# Designing a minibinder against PTS sugar transporter subunit IIA

The surface that the binder covered on this target, PTS sugar transporter subunit IIA from a Rhodanobacteraceae bacterium, was made up of helical residues, a little strand and several loops. The binder, a 94-residue helical protein, lay against it mainly through its second helix.

Target sequence: MRLSHLLSFDRIVLAHAASDRDAVLQQLAALLSSRDHPQDALYAALRRRELGSSTALGDGVAIPHTRVEQLDKPLAAFVTTRSGVDFQAPDDVPVDLFFALLVPAHATSEHLAILAEFAECFSDAAVRELCAMRANHNASSTFSAIP

Starting binder sequence: MKSIKERLEEIKERLEDLMERYNEVKENLSEDGKRLARQFGTAYSIARILYEEYNEDYPDDFPDEEFDENAISLIDRIEKLLDKADSILKKLEQ

In silico complex, binder last:
Amino acid sequence: MRLSHLLSFDRIVLAHAASDRDAVLQQLAALLSSRDHPQDALYAALRRRELGSSTALGDGVAIPHTRVEQLDKPLAAFVTTRSGVDFQAPDDVPVDLFFALLVPAHATSEHLAILAEFAECFSDAAVRELCAMRANHNASSTFSAIP
Amino acid sequence: MKSIKERLEEIKERLEDLMERYNEVKENLSEDGKRLARQFGTAYSIARILYEEYNEDYPDDFPDEEFDENAISLIDRIEKLLDKADSILKKLEQ
Repeated sequence: MRLSHLLSFDRIVLAHAASDRDAVLQQLAALLSSRDHPQDALYAALRRRELGSSTALGDGVAIPHTRVEQLDKPLAAFVTTRSGVDFQAPDDVPVDLFFALLVPAHATSEHLAILAEFAECFSDAAVRELCAMRANHNASSTFSAIP
Repeated sequence: MKSIKERLEEIKERLEDLMERYNEVKENLSEDGKRLARQFGTAYSIARILYEEYNEDYPDDFPDEEFDENAISLIDRIEKLLDKADSILKKLEQ
């Protein structure tokens, strides 16, 4: 599956003013929320997963994610922040690129494979640089940088 | 041939070993070493995240013959990331 199929323009926010982890997780939860999966529940789940161990990959990137009950398909959101946020990154670099993913909780290996592809894609320095550069233009440019 | 459970236990041990070894070198890195440490950190972090999510979905009592091809492929991917992280760390330890 192409990773771009997991995103839509209404789940992309550029230059968000959030300055701490919980504010970023709230914005991601808001973008991913629906009638069946309200923001408060998604925020709690994302936060619980993040507190277990950081999802920061280094080089200013994190992949916040969580399992969601009764979700039909994976969903993604993308947020950039105006300044770096402390996300307990392995390289101590503040994070300003957040690629969030919801996976169905009853997912088997198929949805874990999507998470692996997601993580490996955004571990590529060229992809990170393209996403960072294009985030200052618009969501469409950012979307095209996603493989 | 090792069982899936044995491979997962070894992955856990490798993650612990890599982080312990990295912590011993991280304070004395050159500028070239800092670039390598970033590459190490990324490979390590992805492997750790995938292991943690895999371990949650596939409990230790699950028989090997019930793992599907995607689940086995994910274990292969984690092991390759750990091999990459180990290779980089060995350069840092020199």

All structures and binding effects described here were computed, not measured. Each mutant was compared with the baseline, the best design up to that point. Mutations always refer to binder residues.

## The loop between binder helices 2 and 3

Following D64→E, predicted binding to the target was enhanced. Neither the aspartate nor the longer glutamate made a lasting contact with the target, so the interface offered no explanation. This mutant became the baseline.

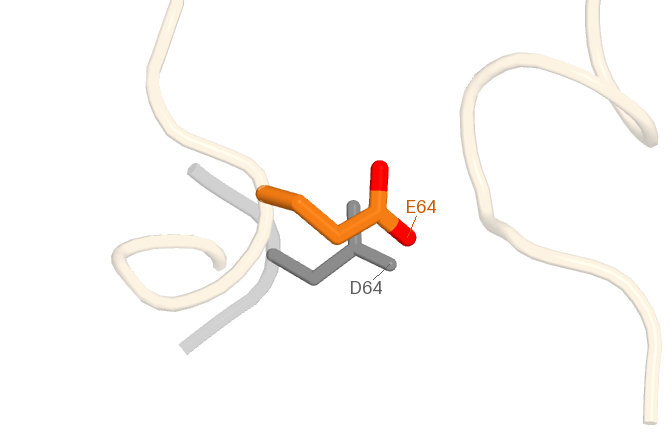
D64→E, with the old side chain gray and the new one orange; target residues, blue in other close-ups, are too distant to appear. In every panel, a dashed line is a polar contact in that particular model; only those that persist from model to model count as bonds in the text.

D60→E in the same loop was expected to leave affinity intact. The charge was conserved, and neither side chain engaged the target. Binder R77 picked up a contact with target A116, but the mutation was not kept.

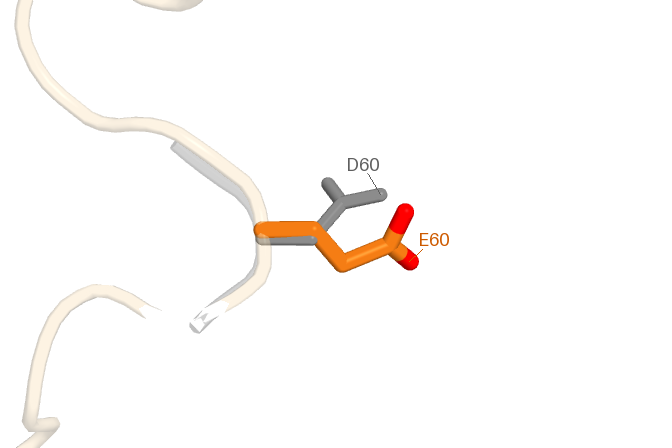
D60→E, with no target residue near enough to be drawn.

Once D61→N was introduced, the modelled binder bound about as before. The amide removed a negative charge at a position that had no stable target contact in either form. The baseline stood.

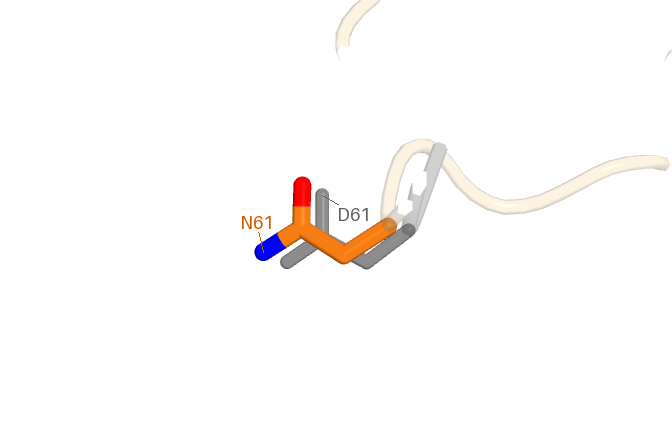
D61→N, with no target residue within drawing distance.

## Facing the target's helical surface and R67

Following R77→K in helix 3, predicted binding was essentially unaltered. Lysine preserved the salt bridge that arginine made with target E120, suggesting that either positive side chain could serve. Arginine was retained.

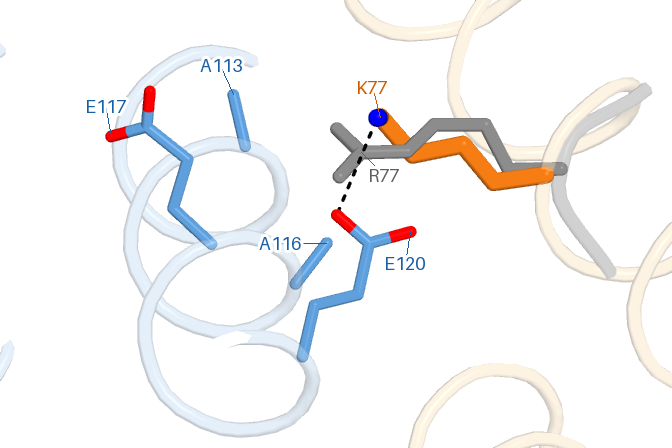
R77→K beside target A113, A116, E117 and E120.

L50→A in helix 2 was expected to lower affinity sharply. The leucine had rested against target L115 and A116, whereas the alanine mutant could not be placed on the target with confidence. A methyl group was probably too small to cover this hydrophobic patch, and the mutant was discarded.

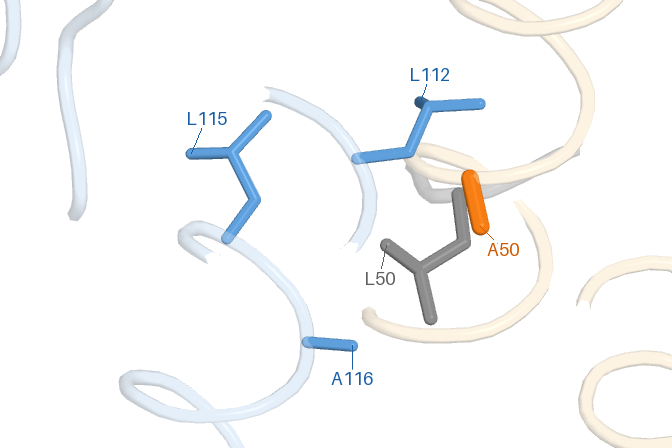
L50→A with target L112, L115 and A116.

With E56→I in place, the binder was predicted to bind far more loosely. The glutamate had lain against target R67; isoleucine found no lasting partner, and the whole binder shifted. Binder T42 traded its hydrogen bond to the backbone of target L57 for one to S123, and binder I46 left target A119. A flexible, acidic side chain may have suited the neighboring arginine better than a branched hydrocarbon. Glutamate stayed.

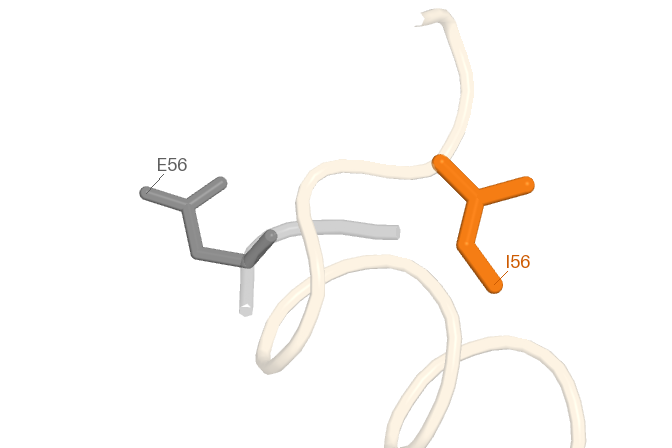
E56→I, with the old binder laid onto the new pose and no target residue close enough to show.

Following A71→T in helix 3, computed binding was reduced. Both residues only grazed target S109, although binder D57 lost its contact with target L112. The branched threonine, which favors helices less than alanine does, may have disturbed the local structure, but the contacts gave no clear cause. It was not kept.

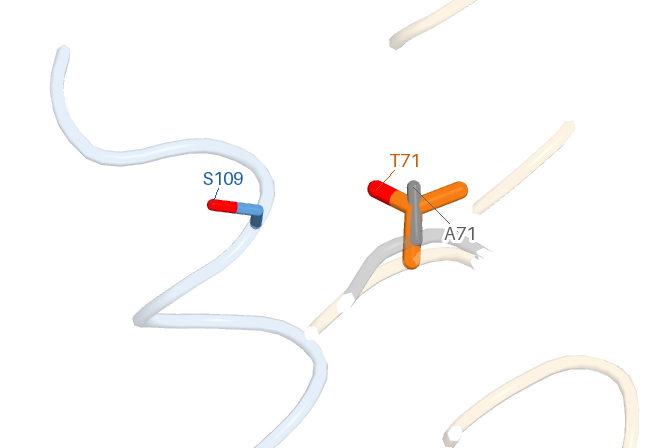
A71→T near target S109.

## The polar patch around target S53 and R67

R48→H in helix 2 was expected to lower affinity greatly. Despite lying near the like-charged target R49, the arginine had formed hydrogen bonds to target S53 and the backbone of S54. Histidine, presumably too short to replace them, merely brushed S53. Binder E53 also stopped packing against target H65, and a new hydrogen bond from binder D57 to target H111 did not compensate. Arginine remained.

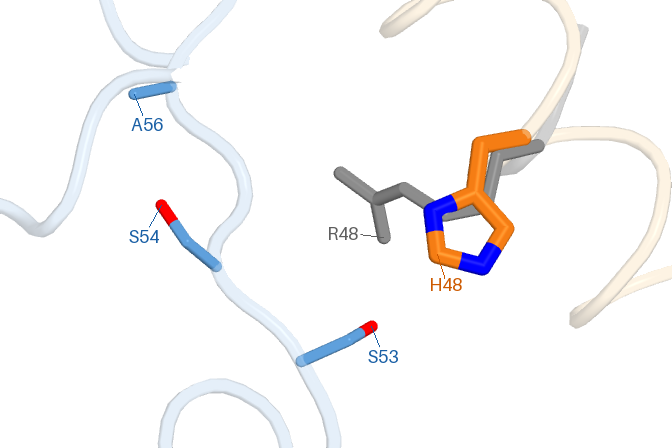
R48→H beside target S53, S54 and A56.

Once D57→V was made in helix 2, the modelled binder bound much as before. Aspartate had formed a salt bridge with target R67 and touched L112, while valine packed against target T108 and L112. Binder E53 and E56 lost their contacts with R67 as well. The added nonpolar packing may have offset these losses, but with no net gain the baseline was unchanged.

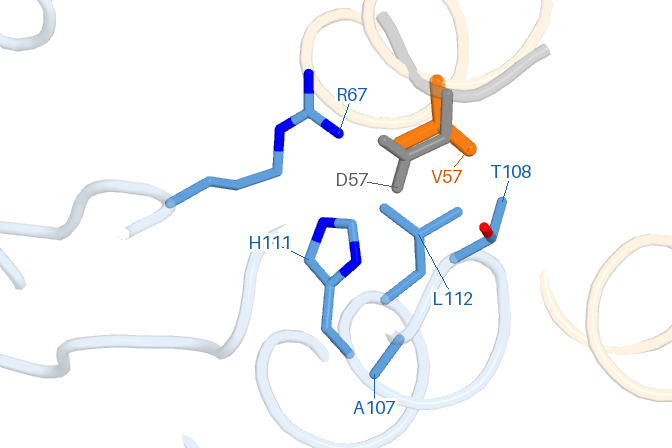
D57→V among target R67, A107, T108, H111 and L112.

Following E53→Q in helix 2, predicted binding was reduced. The glutamate had made salt bridges with target R49 and R67, a hydrogen bond to H65 and a backbone hydrogen bond to R67. Glutamine only packed against target L112 and L115, and binder E56 came away from R67. Because the two side chains are nearly the same size, the missing charge was the likely cause. The mutant was rejected.

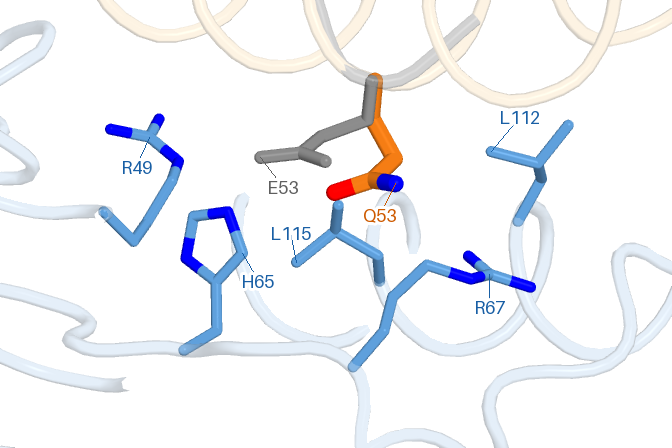
E53→Q with target R49, H65, R67, L112 and L115.

## The flanks of the interface

R38→D in helix 2 was expected to lower affinity. In the baseline, arginine formed a salt bridge with target D59 and lay against D91. Aspartate lost that bridge and placed a negative charge near D91, where it was probably repelled. The mutation was dropped.

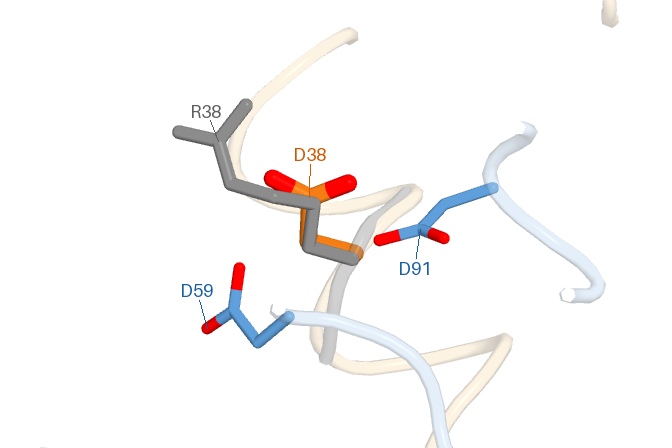
R38→D opposite target D59 and D91.

With R77→L in helix 3, the binder was predicted to bind more loosely. Leucine still touched target E120 but could not form a salt bridge. Together with the tolerated lysine, this pointed to positive charge as the useful property here. The baseline kept its arginine.

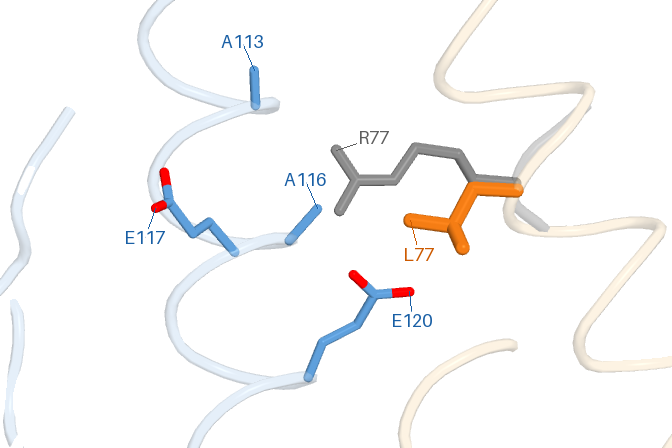
R77→L beside target A113, A116, E117 and E120.

Following R38→K, computed binding was about the same. Lysine made only glancing contact with target D59 and D91, so the arginine's salt bridge appeared dispensable. The penalty for aspartate therefore more likely came from putting acid next to acid. Lysine was not carried forward.

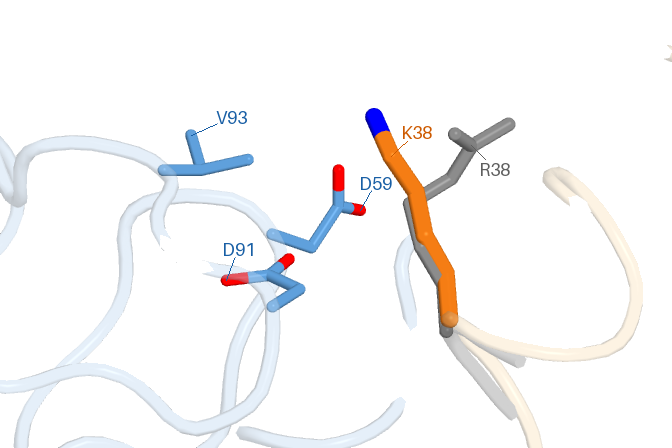
R38→K near target D59, D91 and V93.

## Beside target L57 and P90

S45→W in helix 2 was expected to lower affinity severely. The small serine had sat against target L57, whereas tryptophan lay on target P90. Binder T42 lost its hydrogen bond to the L57 backbone, and binder D57 lost contact with target L112. The large ring probably kept the helix from seating closely, and serine was retained.

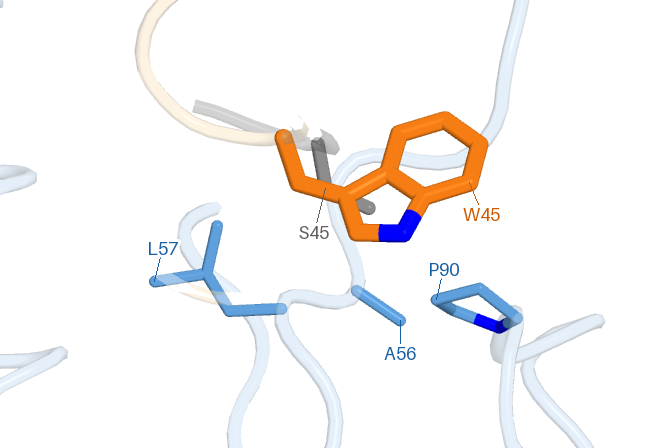
S45→W with target A56, L57 and P90.

Once G41→L was introduced, one helical turn away, the modelled binder bound more tightly. Glycine had scarcely reached target L57 and P90, but leucine packed against P90 and D91. Binder E53 also gained packing against target R49, and binder R77 against target A116. Leucine plausibly filled vacant space, and may also have steadied the helix. This mutant, carrying D64→E + G41→L, became the baseline.

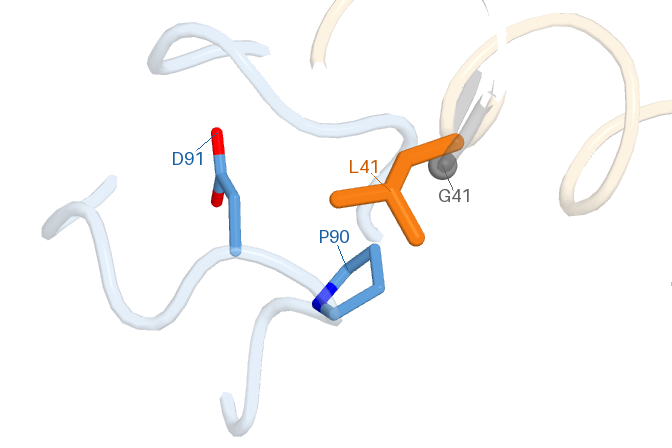
G41→L beside target P90 and D91.

## Around target H65

Following E53→F, predicted binding was reduced. Phenylalanine packed against target H65, R67, V103, L112 and L115 and kept the backbone hydrogen bond to R67, but gave up both of glutamate's salt bridges and its hydrogen bond to H65. Binder E56 gained a salt bridge with R67, and binder I46 reached target S123. As with glutamine, packing apparently could not replace the charge, and glutamate stayed.

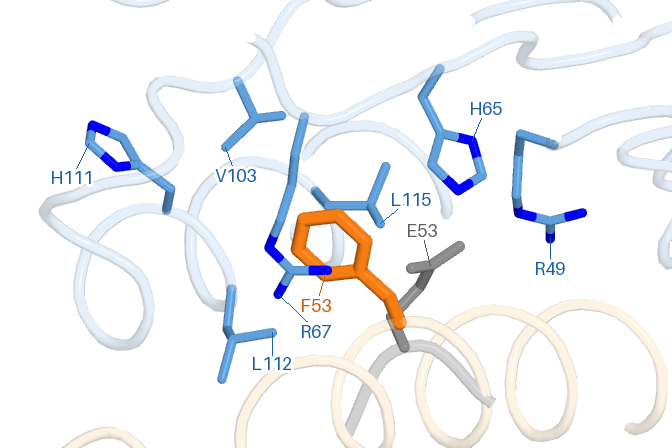
E53→F among target R49, H65, R67, V103, H111, L112 and L115.

## The resulting complex

The best design was D64→E + G41→L. It was predicted to bind far better than the starting binder, with a confidently modelled interface.

Final binder sequence: MKSIKERLEEIKERLEDLMERYNEVKENLSEDGKRLARQFLTAYSIARILYEEYNEDYPDDFPEEEFDENAISLIDRIEKLLDKADSILKKLEQ

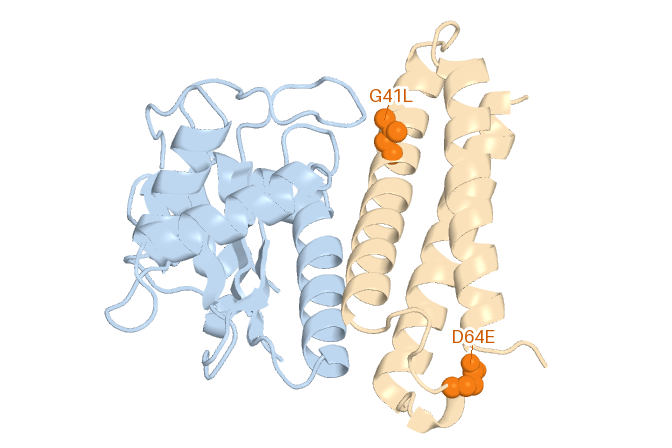
The whole final complex, with the target pale blue, the binder pale orange and the side chains that differ from the start as orange spheres.

## What this target wants from a binder

The predictions favored an interface carried by helix 2, combining hydrophobic packing with well-placed polar groups. They preferred leucine at binder position 50, over target L115 and A116, and at position 41, against target P90 and D91. They also favored glutamate at binder 53, between target R49 and R67, glutamate at 56 beside R67, and arginine at 48, reaching target S53 and S54. Binder 77 did best with a positive charge facing target E120, and binder 45 and 71 with their small serine and alanine.

There was more freedom at binder 38, which accepted arginine or lysine, and at 57, which accepted aspartate or valine. Glutamate was preferred at loop position 64, for reasons the contacts did not reveal. The changes to avoid, by these predictions, were shrinking binder L50 or R48, putting a bulky ring at 45, removing the charge at 53, 56 or 77, and placing an acid at 38 beside target D59 and D91.